The target was the RNA-binding protein KhpA from Lactobacillaceae.

Target sequence: MTSIDGLINKIISPLVDYPKDIEISHNESDRFMEYHLKLNEEDIGRIIGKHGHVIQTIRTIVYSVPVEGQKKARLIVDDGKQ

Starting antibody Fv, with heavy (HC) and light (LC) chains each numbered sequentially: VH: QVQLQESGPGLVKPSETLSLTCTVSGFSLDVNLLHWVRQAPGKGLEWLGVIFGEEFTNYNTPFTSRLTISVDTSKNQFSLKLSSVTAADTAVYYCARDDGEAIDHWGQGTLVTVSS VL: EIVLTQSPDFQSVTPKEKVTITCRASQSVGTRLHWYQQKPDQSPKLLIKHASELASGIPSRFSGSGSGTDFTLTINSLEAEDAATYYCQQFQQLPTTFGQGTKLEIK

In silico complex, binder last:
Amino acid sequence: MTSIDGLINKIISPLVDYPKDIEISHNESDRFMEYHLKLNEEDIGRIIGKHGHVIQTIRTIVYSVPVEGQKKARLIVDDGKQ
Amino acid sequence: QVQLQESGPGLVKPSETLSLTCTVSGFSLDVNLLHWVRQAPGKGLEWLGVIFGEEFTNYNTPFTSRLTISVDTSKNQFSLKLSSVTAADTAVYYCARDDGEAIDHWGQGTLVTVSS
Amino acid sequence: EIVLTQSPDFQSVTPKEKVTITCRASQSVGTRLHWYQQKPDQSPKLLIKHASELASGIPSRFSGSGSGTDFTLTINSLEAEDAATYYCQQFQQLPTTFGQGTKLEIK
């Protein structure tokens, strides 16, 4: 869903030091449509810690989006270990 | 300075569409969650819906068939339309900004009365 | 839908006393629970965000605590201007929901 990717990017961009390094993709797994957020390594700690409330709001929004195939959407933040 | 101001008719006839506009200043409409909340006289707060990024909307369950929320970024406004109103829709209507953490700014509210 | 139940519905209070208001969620909301103050004929005002974080400009006599399903708003030394209705709100899930409100009046 390009609209969900765009929404995630709009929320995240002002919160990071390296907005050009933001990558958002999605793939289907057994139970979910998974939206993957990749950030510059220096921004990961800021998003998980300092702006953790905002990322939880994004998770709430993503989970609310209807997805075909009776799957649920969820947000996955790449923490640099993938 | 963040400000929100509701405007629209204070009296709406039953079965017609209630239409309100929130004019905003001091923040960007496209990176904030924009809520409508109402309060019937003497009653509690009732969440109606939210718009984010001009296109994502989520409406409270009782209102999904009657409610439309939209944004006009060129006018710094977002709007509510509630169709097929009855006396039960009489309330003070608030627009509100949520910065992704909490609803931190509210308009002053506007009373809409649904009456013949 | 997550139902928030506040207690009490109404309380008549004396200035300088400690006041406690509770909010119980029908399922866990983590710490995504906010408190609002609404004085007569005014808009709601954010008081506490995320269960325990004081909003900007809010006096330190207000505090919040709790996580999961049980939350408390405390006013340590009540002042006359604190006479208002207080609402909790959760945003763990959409639809976001409000508690029914707790009205405080001054004796």

All structures and binding outcomes here were computed rather than measured.

Step 1 was HC Leu33→Thr/Phe56→Leu. Leu33 in CDR-H1 had rested on target Thr57, and Phe56 in CDR-H2 on target Leu7, Ile61 and Val65. The pair sharply lowered predicted affinity, and the start remained the reference. No reliable pose emerged, perhaps because both swaps removed hydrophobic bulk.

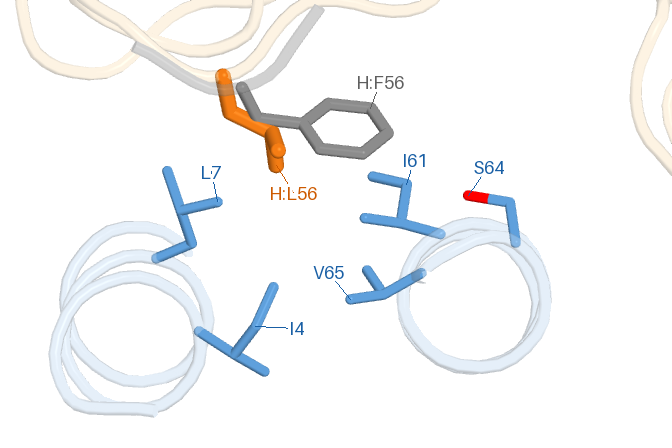
HC Phe56→Leu overlaid on the reference pose near target Leu7, Ile61 and Val65, with the old side chain gray, the new one orange and the target blue. In every panel, a dashed line is a polar contact in that particular model; the text goes by what most predictions agree on, which may be fewer bonds.

Step 2 was LC Arg32→Thr in CDR-L1. The arginine had lain against target Gln56 and Thr57, hydrogen-bonding to the latter. Under this swap, modelled affinity moved downward. Thr32 only grazed Gln56 and was probably too short to reach Thr57. A new salt bridge from HC Glu55 to target Lys10 did not compensate.

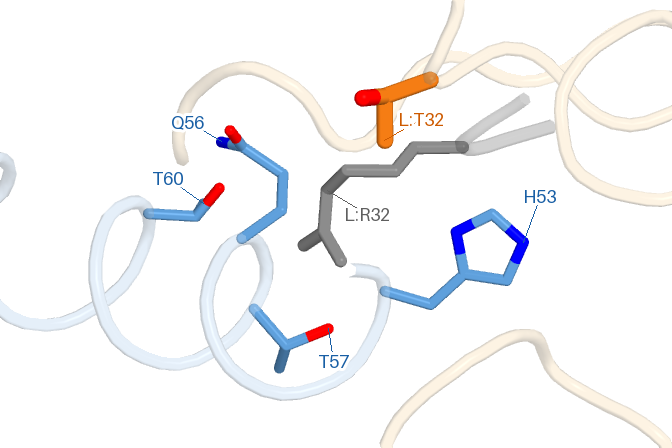
LC Arg32→Thr beside target Gln56 and Thr57.

Step 3 made HC Phe56→Leu alone, facing target Leu7, Ile61 and Val65. With it in place, the binder was predicted to underperform the reference. Leucine reached the same residues but may have filled the patch less well, and the LC Phe91 backbone lost its hydrogen bond to target Thr60. The drop was milder than in step 1, suggesting that HC Thr33 had added harm there.

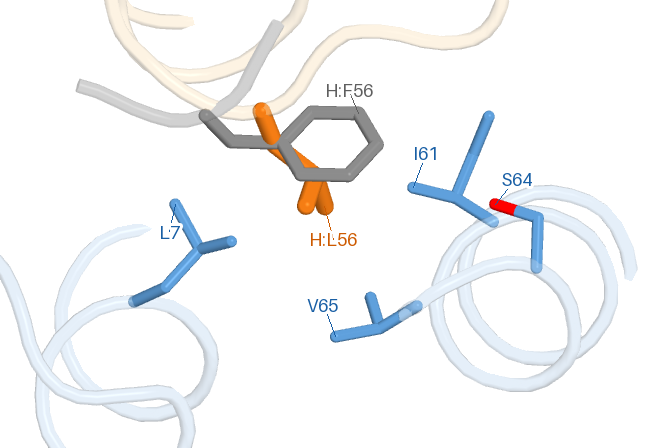
HC Phe56→Leu with target Leu7, Ile61 and Val65.

Step 4 was HC Glu101→Gln in CDR-H3, where glutamate had leaned on target His53. The swap left computed affinity about the same and was not kept. Glutamine made the same contact, so the charge seemed dispensable.

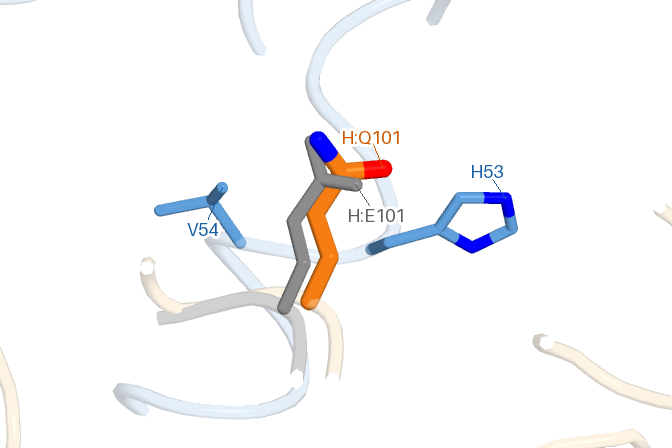
HC Glu101→Gln near target His53 and Val54.

Step 5 combined HC Val31→Ile with LC Arg32→Gln/His50→Gln. Val31 in CDR-H1 had brushed target Lys10, Arg32 had held target Gln56 and Thr57, and His50 in CDR-L2 had met target His53. Under these swaps, predicted affinity fell steeply. The model gave no trustworthy pose, and no single swap could be blamed.

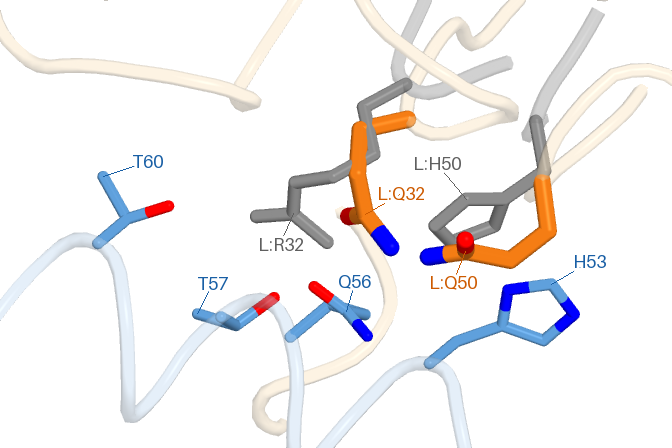
LC Arg32→Gln/His50→Gln with target His53, Gln56 and Thr57.

Step 6 joined HC Phe52→Pro/Gly100→Pro to LC Phe91→Leu. Phe52 in CDR-H2 had covered target Leu7 and Ile11, while the backbones of Gly100 (CDR-H3) and Phe91 (CDR-L3) had bonded to target Thr57 and Thr60, respectively. With these in place, the binder was expected to trail the reference badly. Its pose was uncertain. Proline restricts the backbone and lacks an amide hydrogen, so either HC loop may have been distorted.

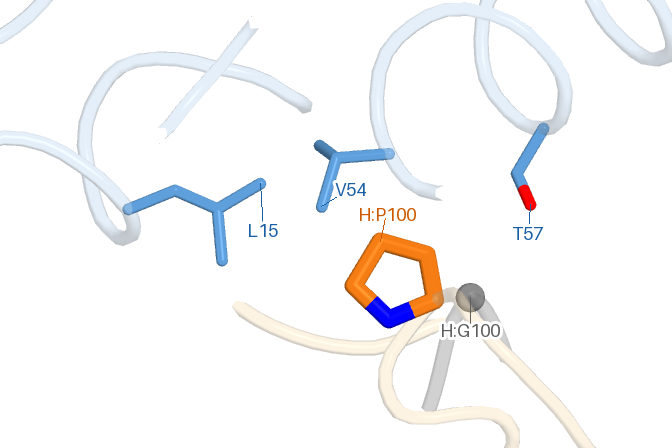
HC Gly100→Pro near target Leu15, Val54 and Thr57.

Step 7, HC Phe56→Asn, replaced the ring lying on target Leu7, Ile61 and Val65. It greatly lowered predicted affinity and left no dependable pose. A small polar amide presumably suited this greasy patch even less than leucine had.

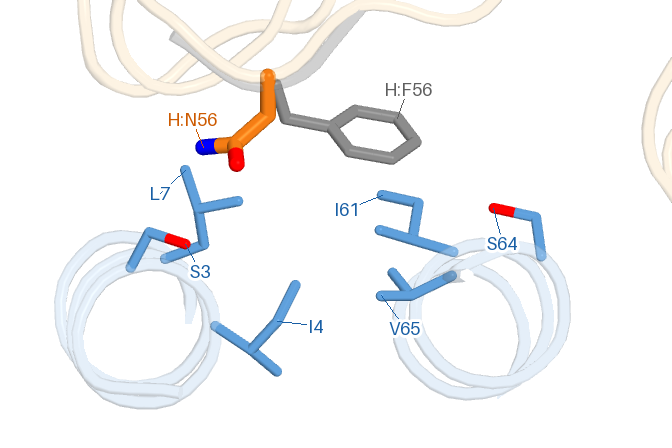
HC Phe56→Asn overlaid on the reference pose near target Leu7, Ile61 and Val65.

Step 8 was LC Leu94→Ser in CDR-L3, where leucine had pressed against target Ser64. Under this swap, computed affinity dropped a long way. The binder could not be placed with confidence, suggesting that leucine's bulk supported the interface or the loop more than its modest contact implied.

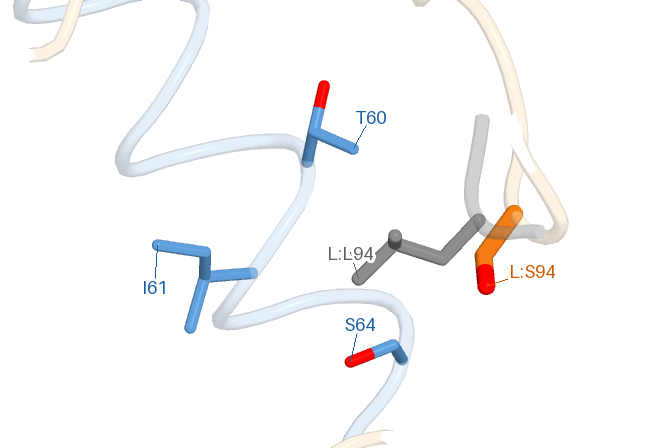
LC Leu94→Ser overlaid on the reference pose near target Thr60, Ile61 and Ser64.

Step 9 combined HC Gly53→Gln/Phe56→Tyr with LC Arg32→Leu. Gly53 in CDR-H2 had skimmed target Lys10, Phe56 had covered the patch around target Ile61, and Arg32 had bonded to target Thr57. The variant was predicted to fall far short of the reference. No convincing pose remained. Leucine could not supply arginine's hydrogen bond, and crowding in CDR-H2 may have contributed.

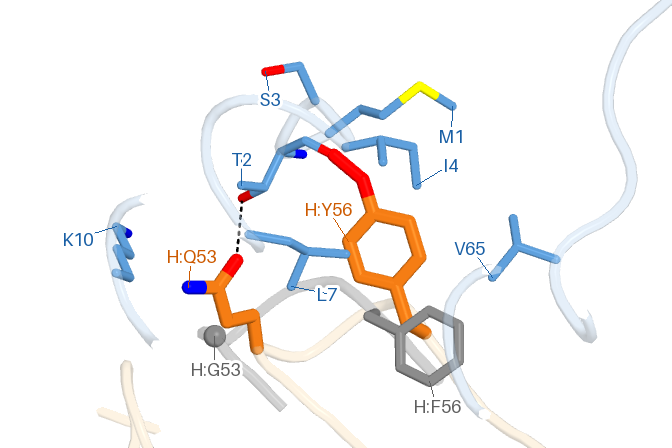
HC Gly53→Gln/Phe56→Tyr with target Leu7, Lys10 and Val65.

Step 10 was HC Asp30→Asn/Asn58→Tyr/Glu101→Asn. Asp30 (CDR-H1) and Asn58 (CDR-H2) had made only faint contact with target Lys10 and Ser64, respectively, and Glu101 had rested on target His53. The swaps raised predicted affinity, and this design became the reference. Tyr58 settled against Ser64, while Asn30 only grazed target Pro14 and Asn101 loosened from His53. HC Val31 gained target Leu15, and HC Leu33 moved from target Thr57 to Ile61. The tyrosine's larger surface was a plausible cause, though it was not tested alone.

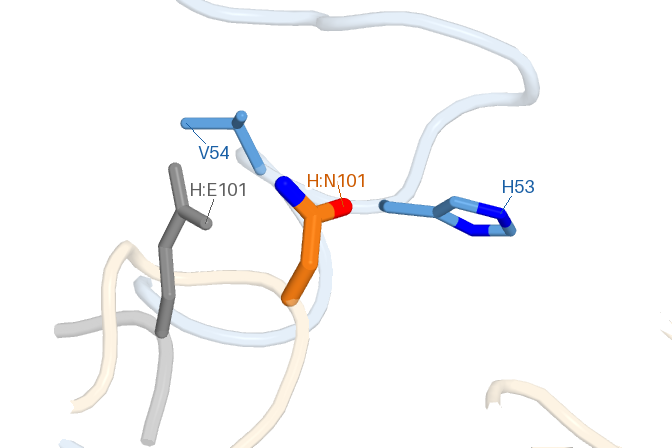
HC Glu101→Asn near target His53 and Val54.

Step 11 paired HC Gly100→Asn with LC Glu53→Ser in CDR-L2. The glycine backbone had hydrogen-bonded to target Thr57, and the glutamate to target His53. Under the pair, modelled affinity moved sharply downward. The pose shifted, Asn100 merely brushed target His53 and Gln56, and Ser53 had no steady partner. Losing both polar anchors may have let the binder slide.

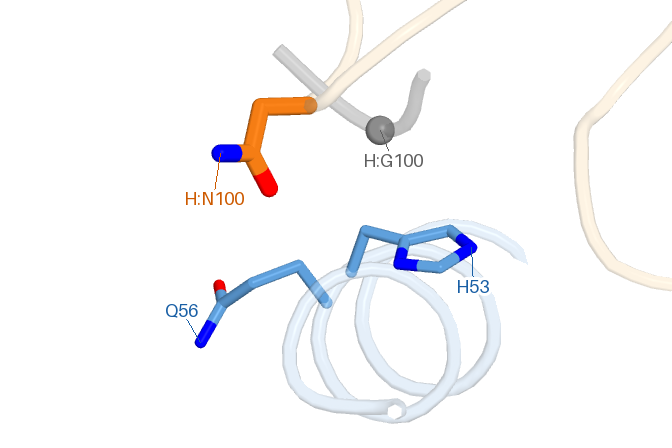
HC Gly100→Asn near target His53 and Gln56, with the reference overlaid on the variant's pose.

Step 12 was HC Val31→Lys, where valine had touched target Pro14 and Leu15. With lysine in place, the binder was predicted to outbind the reference, and replaced it. Lys31 kept only Pro14 and formed no salt bridge, so the contacts did not explain the gain.

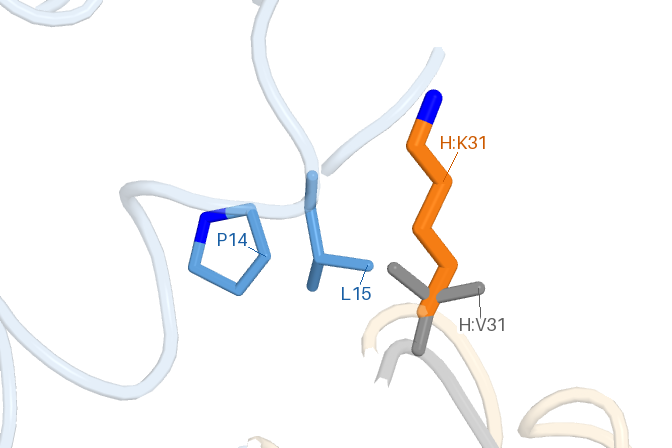
HC Val31→Lys beside target Pro14 and Leu15.

Step 13, LC His50→Thr, changed a ring that had sat against target His53. The swap lowered computed affinity. Threonine still reached that histidine, and HC Asn101 drew closer to it, but LC Glu53 lost its packing there. The binder's ring may have helped organize this cluster.

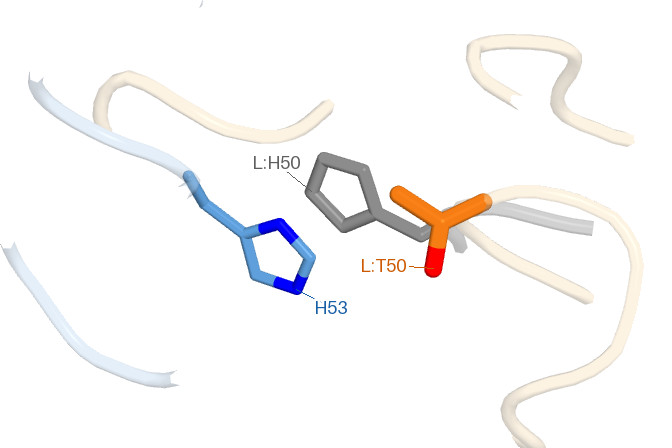
LC His50→Thr beside target His53.

Step 14 was HC Leu33→Val, where leucine had contacted target Ile61. Under this swap, predicted affinity fell heavily. The pose shifted and valine scarcely reached target Thr57. HC Phe52 lost target Leu15, and LC Glu53 lost target His53. A shorter, beta-branched residue seemed unable to seat the helix, consistent with threonine in step 1.

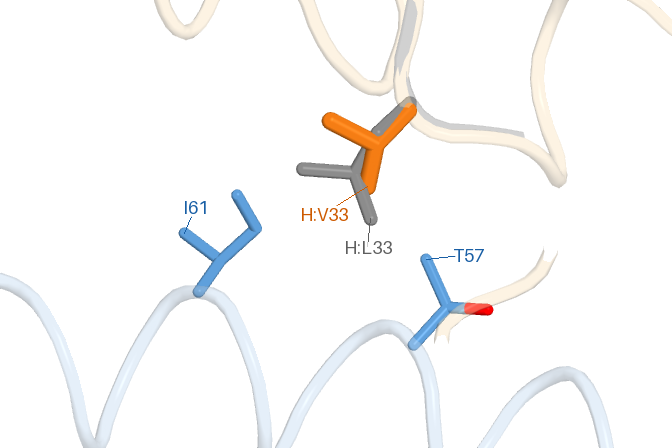
HC Leu33→Val near target Thr57 and Ile61, with the reference overlaid on the variant's pose.

Step 15 paired HC Asn101→Leu with LC His50→Tyr. Both old residues had touched target His53, the asparagine only lightly. With these in place, the binder was expected to underperform the reference by a wide margin. Both new side chains lay against His53, but LC Glu53 again lost its packing there. As in step 13, the arrangement around this histidine seemed to matter more than simply touching it.

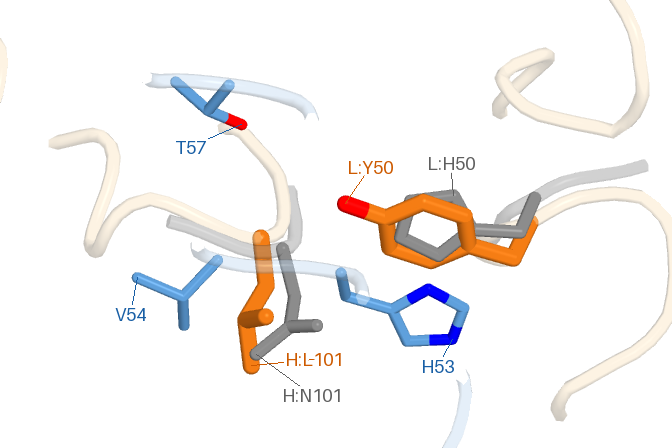
HC Asn101→Leu and LC His50→Tyr with target His53, Val54 and Thr57.

Step 16 combined HC Asn30→Asp/Lys31→Ile with LC Arg32→Met. Asn30 had skimmed target Pro14, Lys31 had rested on it, and Arg32 had engaged target Gln56 and Thr57. The swaps greatly lowered modelled affinity. Asp30 gained a salt bridge to target Lys10, but Ile31 made only glancing contacts, and Met32 kept Gln56 without bonding to Thr57. That missing bond was a likely contributor, as in step 2.

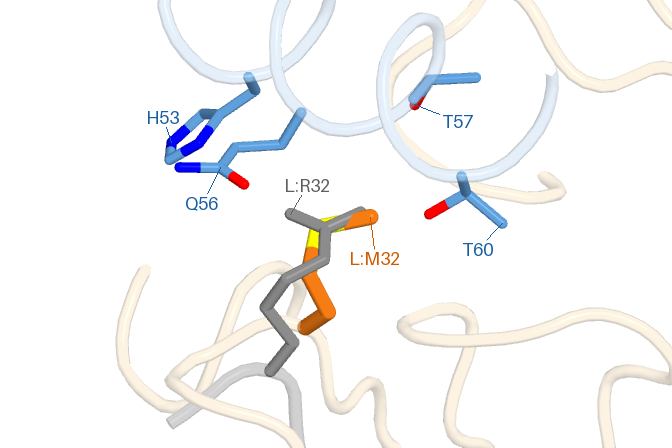
LC Arg32→Met beside target Gln56 and Thr57.

Step 17 was HC Gly100→Phe/Asn101→Glu. Glycine had offered only its backbone bond to target Thr57, and asparagine a slight touch on target His53. Under the pair, predicted affinity moved upward, giving a new reference. Phe100 kept the bond and nestled among target Ile11, Leu15, Val54, Thr57 and Ile58, while Glu101 regained firm contact with His53. Filling this hydrophobic hollow between helices probably helped, although the swaps were not separated.

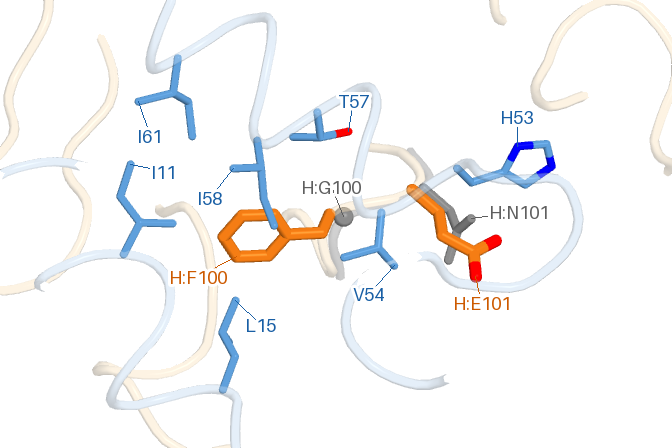
HC Gly100→Phe/Asn101→Glu with target Ile11, Leu15, His53, Val54, Thr57 and Ile58.

The step 17 design was the best overall, with a confidently modelled interface and predicted binding far above the start. It carried HC Asp30→Asn/Val31→Lys/Asn58→Tyr/Gly100→Phe, with HC Glu101 restored and the LC unchanged.

Final design: VH: QVQLQESGPGLVKPSETLSLTCTVSGFSLNKNLLHWVRQAPGKGLEWLGVIFGEEFTYYNTPFTSRLTISVDTSKNQFSLKLSSVTAADTAVYYCARDDFEAIDHWGQGTLVTVSS VL: EIVLTQSPDFQSVTPKEKVTITCRASQSVGTRLHWYQQKPDQSPKLLIKHASELASGIPSRFSGSGSGTDFTLTINSLEAEDAATYYCQQFQQLPTTFGQGTKLEIK

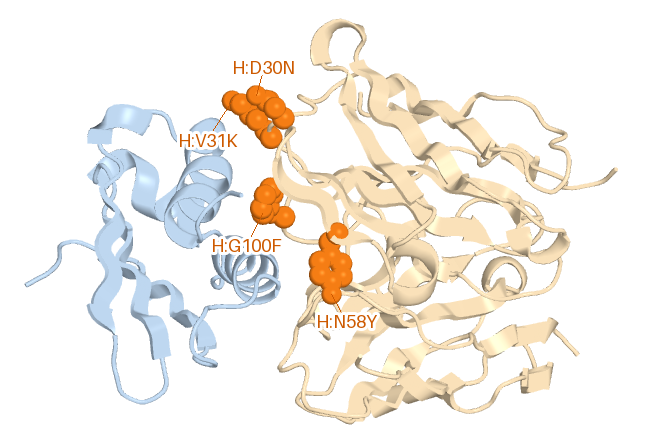
The whole final complex, with the target pale blue, the binder pale orange and side chains that differ from the start as orange spheres.

The predictions favored large hydrophobic HC side chains across the target's helices: Phe100 between target Ile11, Leu15, Val54 and Ile58, Phe52 on target Ile11 and Pro14, and Phe56 and Leu33 on target Ile61. HC Tyr58 and LC Leu94 covered target Ser64. Single swaps supported HC Leu33, HC Phe56, LC Leu94 and, for unclear reasons, HC Lys31, whereas HC Phe100 and Tyr58 arrived only alongside other changes.

On the polar side, they favored LC Arg32 bonding to target Thr57, LC His50 and Glu53 around target His53, and backbone bonds from LC Phe91 and Gln92 to target Thr60. HC Glu55 formed a salt bridge with target Lys10, and HC position 101 accepted glutamate or glutamine. They disfavored shrinking the hydrophobic anchors or making them polar, and replacing LC Arg32 or His50. Proline or asparagine at HC position 100 also looked best avoided, though that evidence came only from combined swaps.